The target is a PepSY domain-containing protein from Chloroflexota.

Target sequence: MSDEIKTAEKATVIAHSFIKKYRSFARPVKAIREDDAWLVDIDVGPLAAKIAKVKIDAKTGDILEYTIPA

Starting nanobody, numbered sequentially along the chain: EVQLVESGGGVVQPGGSLRLSCAASGFTLSSYNMYWYRQAAGIERELIASIIFKGILVYADSVKGRFTISRDNSENTMYLQMNSLRAEDTGLYYCVKGSGDDPFEADPNAVWGQGTLVTVSS

Predicted complex (target, then binder):
Amino acid sequence: MSDEIKTAEKATVIAHSFIKKYRSFARPVKAIREDDAWLVDIDVGPLAAKIAKVKIDAKTGDILEYTIPA
Amino acid sequence: EVQLVESGGGVVQPGGSLRLSCAASGFTLSSYNMYWYRQAAGIERELIASIIFKGILVYADSVKGRFTISRDNSENTMYLQMNSLRAEDTGLYYCVKGSGDDPFEADPNAVWGQGTLVTVSS
Repeated sequence: MSDEIKTAEKATVIAHSFIKKYRSFARPVKAIREDDAWLVDIDVGPLAAKIAKVKIDAKTGDILEYTIPA
Repeated sequence: EVQLVESGGGVVQPGGSLRLSCAASGFTLSSYNMYWYRQAAGIERELIASIIFKGILVYADSVKGRFTISRDNSENTMYLQMNSLRAEDTGLYYCVKGSGDDPFEADPNAVWGQGTLVTVSS
């Protein structure tokens, strides 16, 4: 059964739910579709903005990659 | 016995490339979160990349786009391809086997290799 991720909202939920397992503060910022992936920015602060980036396979909803904020 | 053997470090010019290897024995590499950390002189160890179970890749922002973590499960070996190297990449690079489930931080029971030295200089 296909679970293609067609909306920024679904991509954001996937990314946010995963980050929340490991971070007490996680605030979604934006989600952008690029080719066959969603790129979701999540602020993992809490004191100063620190943007984690989550890459999601749009066809499967699998999380492919994270970028840890600097 | 769990063992991690890093190799591939060396001296390289800025803009150059190196490929680090971490040969694992005593466990199945793909069953655990695996990490690359680095430590420059006078600085705390820094997580630079990890590959967690299911194959999810994690990168520090400072290396994203220049470094690629990968593994070969048939060789029980993890790799770090380092491109566009800069002076700030100089340090001792550690392969780390996690025992927990945190993709962003190795747990206190993690097993560390001895490290392989990377020097980026003119």

Every structure and binding change here is a computed prediction, not a measurement.

How does F53P affect the bound state? The binder's Phe53, in CDR2, has no consistent contact with the target. The swap is predicted to stabilise the complex, and this mutant becomes the parent sequence. Pro53 makes no lasting contact either, but the binder's Asp102 now rests against target Tyr22. Proline may help indirectly by restricting the shape of CDR2.

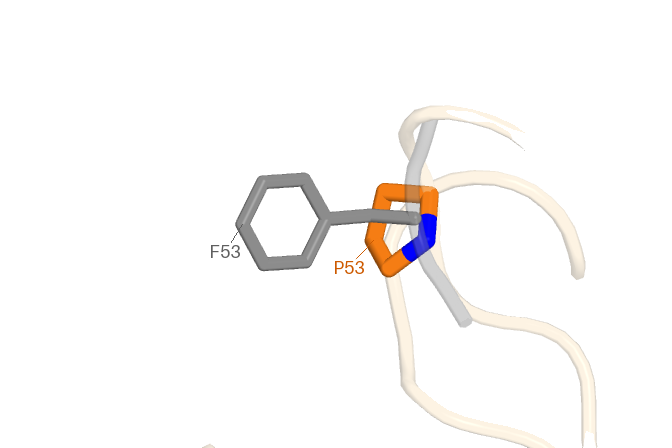
F53P, with the old side chain in gray and the new one in orange; target residues, blue in other close-ups, are too distant to appear. In every panel, a dashed line is a polar contact in that particular model; only those that persist from model to model count as bonds in the text.

The binder's Ile56, also in CDR2, lies against target Phe18 and Ile63. How does I56S compare with the parent sequence? It is predicted to bind far worse, and the nanobody cannot be placed reliably on the target. Small, polar serine probably leaves this hydrophobic patch uncovered.

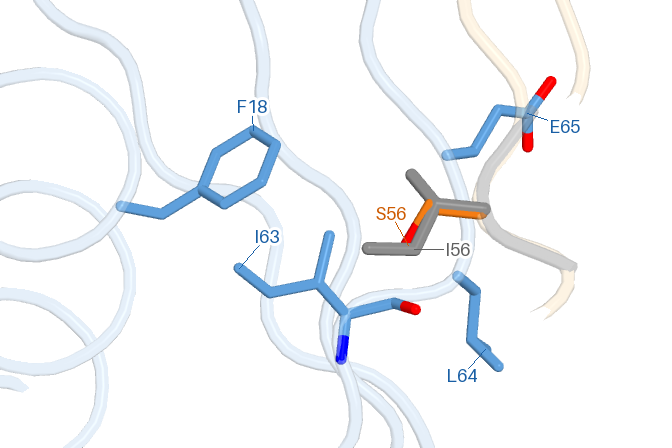
I56S overlaid on the parent's pose, with target Phe18, Ile63, Leu64 and Glu65.

What should we expect from P103F, which replaces a CDR3 proline touching target Tyr22? Predicted binding falls sharply. Phe103 reaches both Phe18 and Tyr22 on the target's helix, and binder Leu57 meets target Glu65. However, Tyr22 loses its hydrogen bond to the binder's Asp101 backbone and its contact with neighbouring Asp102, while binder Lys64 stops packing against Glu65. Proline may hold CDR3 in a shape that matters more than extra hydrophobic surface.

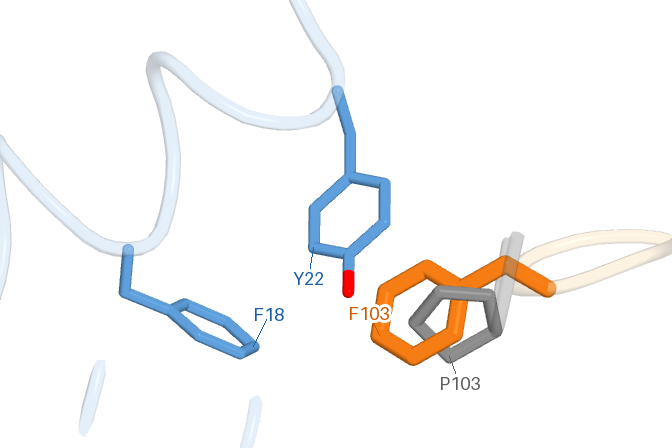
P103F beside target Phe18 and Tyr22.

Does P103I, a different swap for the same proline against target Tyr22, damage binding? It does in the prediction, though less severely than phenylalanine. Ile103 also touches target Phe18 and Tyr22, and the binder's Lys64, Asp101 and Asp102 lose the same contacts. This again suggests that the loop benefits from proline's constrained backbone.

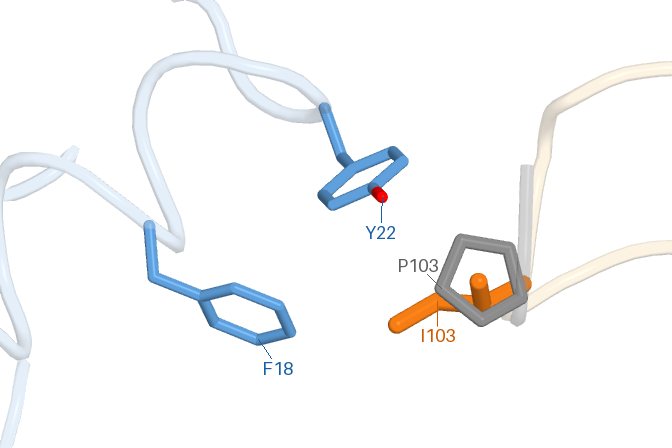
P103I beside target Phe18 and Tyr22.

I56Y puts an aromatic ring where the binder's isoleucine meets target Phe18 and Ile63. Does it weaken or strengthen the association? It greatly weakens the modelled association, leaving no dependable binding arrangement. Tyrosine offers plenty of nonpolar surface, so its size or flat shape may be the problem.

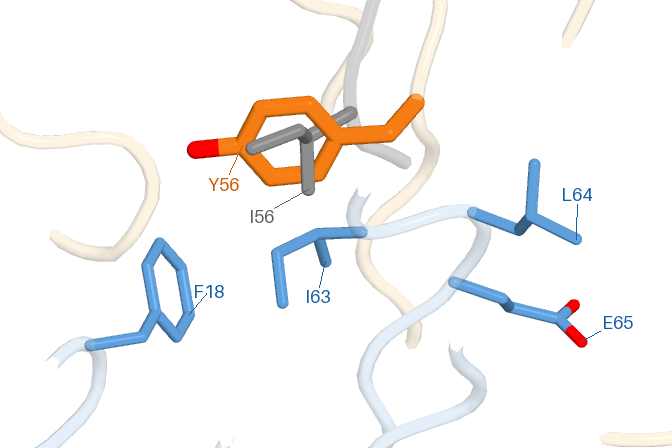
I56Y with target Phe18, Ile63, Leu64 and Glu65.

After I56W, which presents tryptophan to the same target pair, Phe18 and Ile63, does the nanobody bind more or less avidly? Much less avidly, the prediction suggests, and its position on the target is uncertain. As with tyrosine, the rings may not fit a space that suits isoleucine.

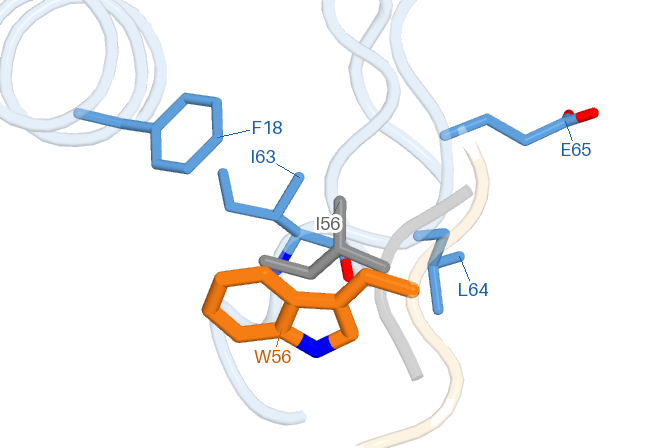
I56W with target Phe18, Ile63, Leu64 and Glu65.

In CDR3, the binder's Phe104 nestles among target Phe18, Tyr22, Arg23 and Tyr66. What does F104I do to the bound state? The computed complex is strongly destabilised, with no trustworthy geometry to inspect. Isoleucine is hydrophobic too, but probably cannot span the aromatic residues of the target's helix and strand as a phenyl ring does.

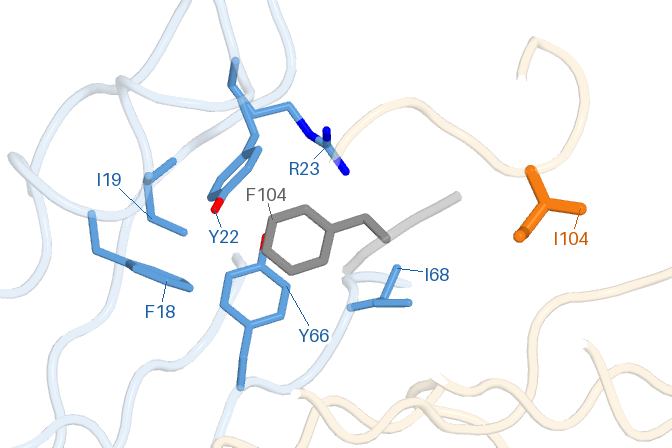
F104I overlaid on the parent's pose, near target residues including Phe18, Tyr22, Arg23 and Tyr66.

The binder's Tyr59, in CDR2, touches target Glu65 and forms backbone hydrogen bonds with target Tyr66 and Ile68. How does Y59I measure up to the parent sequence? Predicted binding is comparable, and tyrosine stays. Ile59 keeps those interactions and adds target Thr67. Binder Asp61 also touches Thr67, while binder Lys64 gains a hydrogen bond to it and loses its packing against Glu65. Position 59 seems to work mainly through its backbone, which either residue supplies.

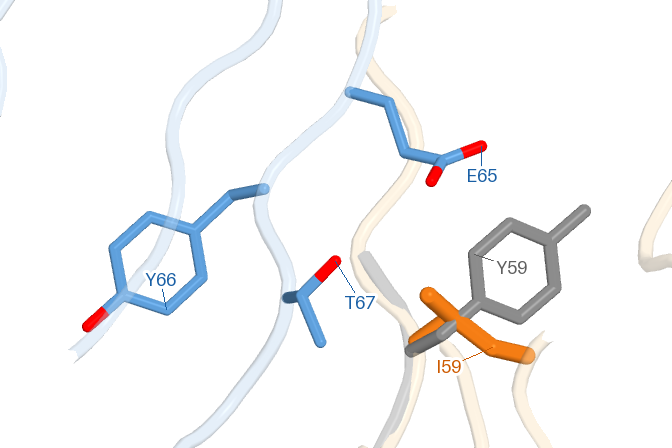
Y59I alongside target Glu65, Tyr66 and Thr67.

What is the expected result of N33D, at a CDR1 asparagine with no persistent target contact? Binding is predicted to be greatly diminished, and no convincing complex emerges. The contacts do not explain this. Aspartate is nearly the same size, so its negative charge or altered hydrogen bonding might disturb the binder's own loops.

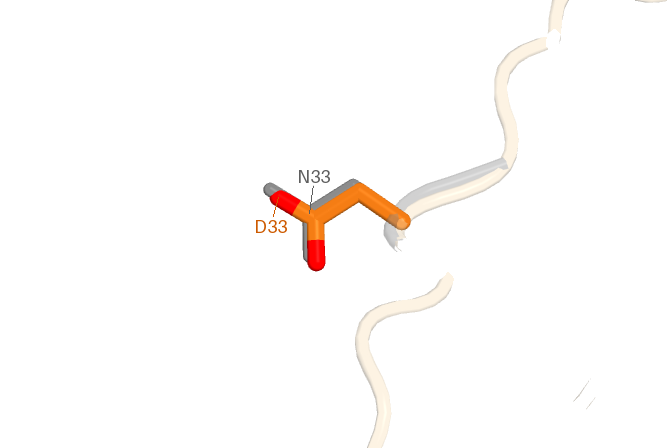
N33D overlaid on the parent's pose, with no target residue near enough to show.

Does I56R harm binding by replacing the isoleucine that sits against target Phe18 and Ile63? Yes, predicted binding suffers badly, and the mutant has no reliable placement. A long, charged arginine is probably costly to bury against these nonpolar side chains.

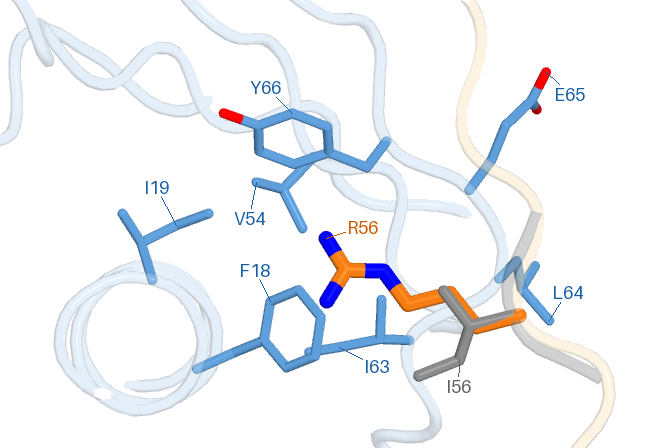
I56R overlaid on the parent's pose, near target residues including Phe18, Ile63, Glu65 and Tyr66.

The binder's Leu57, in CDR2, pairs its backbone with those of target Leu64 and Tyr66. Does L57K tighten or loosen the association? It is predicted to loosen it. Lys57 keeps the hydrogen bonds but gains no salt bridge with nearby target Glu65, and binder Tyr59 loses its contact with that glutamate. Leucine may support the packing along this strand better than flexible lysine does.

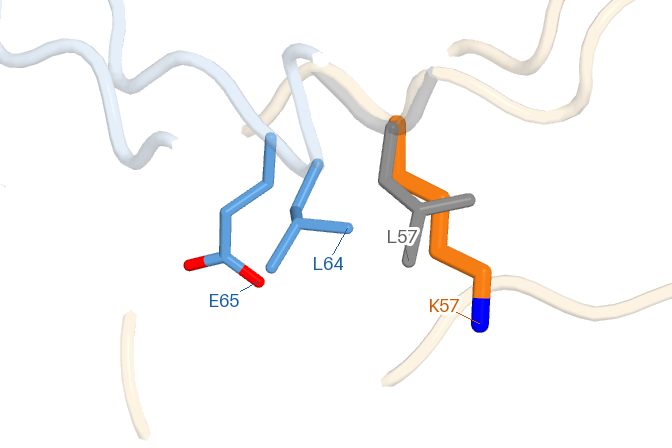
L57K next to target Leu64 and Glu65.

V58I slightly enlarges a CDR2 side chain resting on target Tyr66 and Ile68. Does the nanobody now hold on more or less avidly? More avidly, by prediction, so V58I joins F53P in the parent sequence. Ile58 keeps the same partners, while binder Leu57 gains contact with target Glu65 and binder Phe104 with target Ile68. The extra carbon plausibly fills the hydrophobic interface more snugly. The binder's Lys64, Asp101 and Asp102 lose the same contacts as in the Pro103 mutants, so those losses alone are unlikely to explain the earlier setbacks.

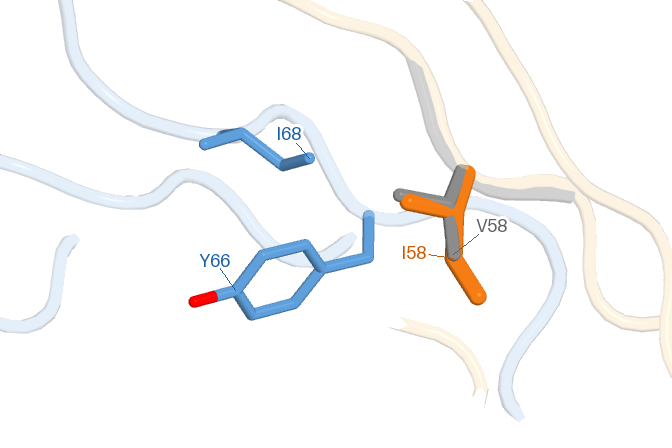
V58I next to target Tyr66 and Ile68.

The binder's Phe104 now touches target Phe18, Tyr22, Tyr66 and Ile68. How does adding a hydroxyl with F104Y affect the bound state? The modelled complex is greatly destabilised, and its arrangement becomes uncertain. The hydroxyl may lack room, or a hydrogen-bond partner, in this largely nonpolar pocket.

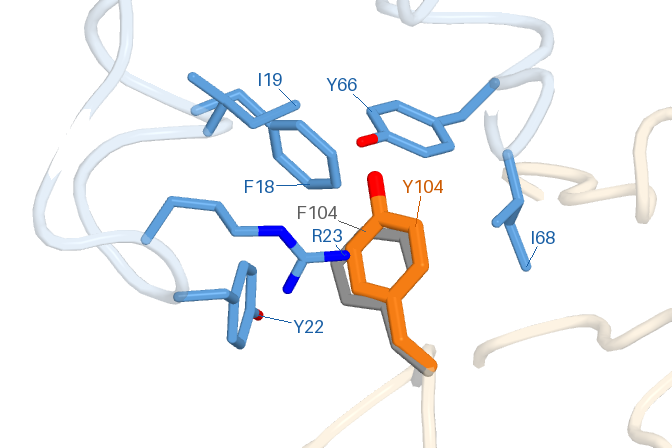
F104Y overlaid on the parent's pose, near target residues including Phe18, Tyr22, Tyr66 and Ile68.

How does L57I fare against the parent sequence, where Leu57 touches target Glu65 and hydrogen-bonds to the backbone of target Leu64 and Tyr66? It is predicted to bind far worse. Ile57 retains the backbone bonds but loses Glu65, and the binder's Asp101 backbone regains its hydrogen bond to target Tyr22. These modest changes do not explain so large a drop, though branching closer to the backbone may fit poorly here.

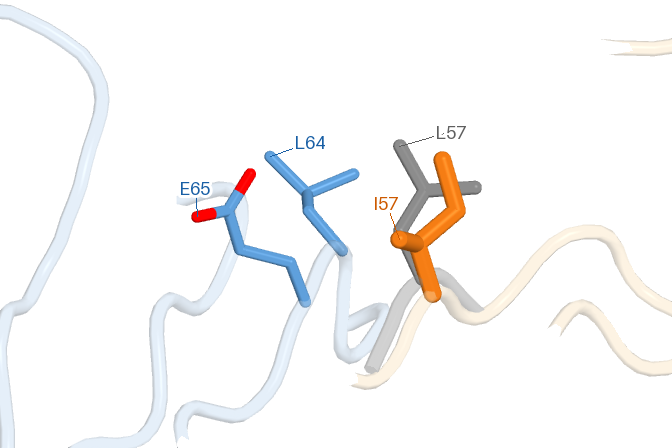
L57I next to target Leu64 and Glu65.

What should we expect from I56R now that the binder carries Ile58, with Ile56 still against target Phe18 and Ile63? Predicted binding is again much diminished, with no credible docked structure. The change at position 58 apparently does nothing to make this patch accept a charge.

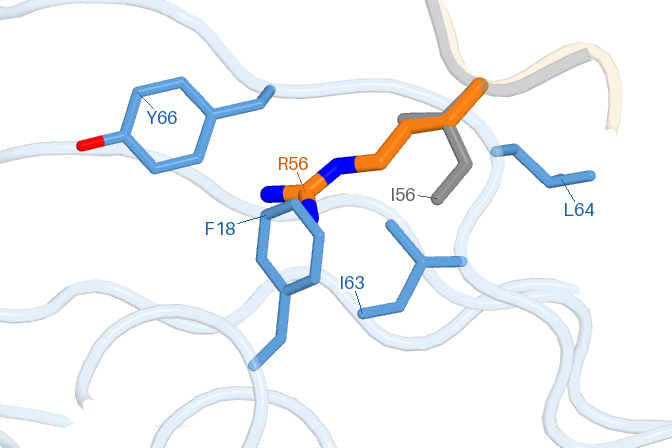
I56R overlaid on the parent's pose, with target Phe18, Ile63, Leu64 and Tyr66.

Does I58W hurt binding by placing a much larger side chain where isoleucine meets target Tyr66 and Ile68? It does: computed binding drops steeply, and the nanobody has no well-defined position. The site seems to have room for a little more than valine, but not for tryptophan.

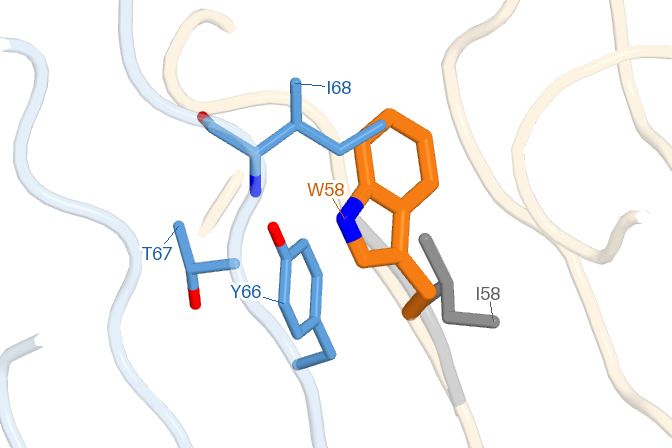
I58W overlaid on the parent's pose, with target Tyr66, Thr67 and Ile68.

The best design in the series is F53P+V58I. Its interface is modelled with confidence, and it is predicted to bind far better than the starting nanobody.

Final sequence: EVQLVESGGGVVQPGGSLRLSCAASGFTLSSYNMYWYRQAAGIERELIASIIPKGILIYADSVKGRFTISRDNSENTMYLQMNSLRAEDTGLYYCVKGSGDDPFEADPNAVWGQGTLVTVSS

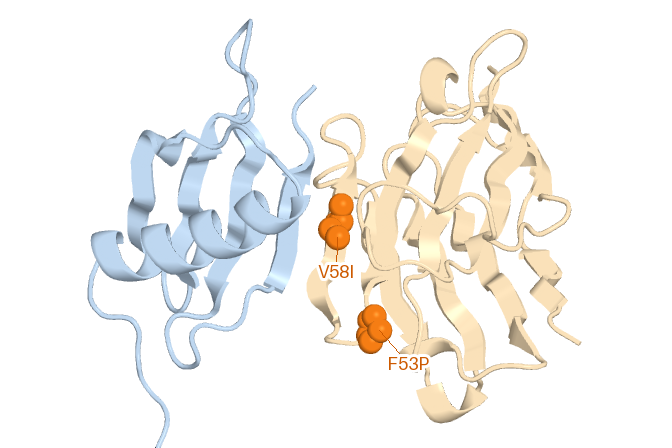
The final complex, with the target in pale blue, the binder in pale orange and the side chains changed by F53P+V58I as orange spheres.

For this target, the predictions favor a binder that pairs with the strand from Leu64 to Ile68 and covers the hydrophobic surface beside it. The binder's Leu57, Tyr59 and Asp61 supply the backbone hydrogen bonds. Position 59 accepts isoleucine as well as tyrosine, whereas 57 prefers leucine to lysine or isoleucine. In the binder's framework, Leu47 touches target Ile68 and Lys64 forms a salt bridge with target Glu65, though no swap tests either.

The favored side chains are nonpolar and closely fitted: isoleucine at 56 against target Phe18 and Ile63, isoleucine at 58 against target Tyr66 and Ile68, and phenylalanine at 104 between the target's helix and strand. Proline is preferred at binder positions 53 and 103, probably for loop shape. The predictions argue against bulky rings at 56 or 58, serine or arginine at 56, isoleucine or tyrosine at 104, and aspartate in place of the binder's Asn33.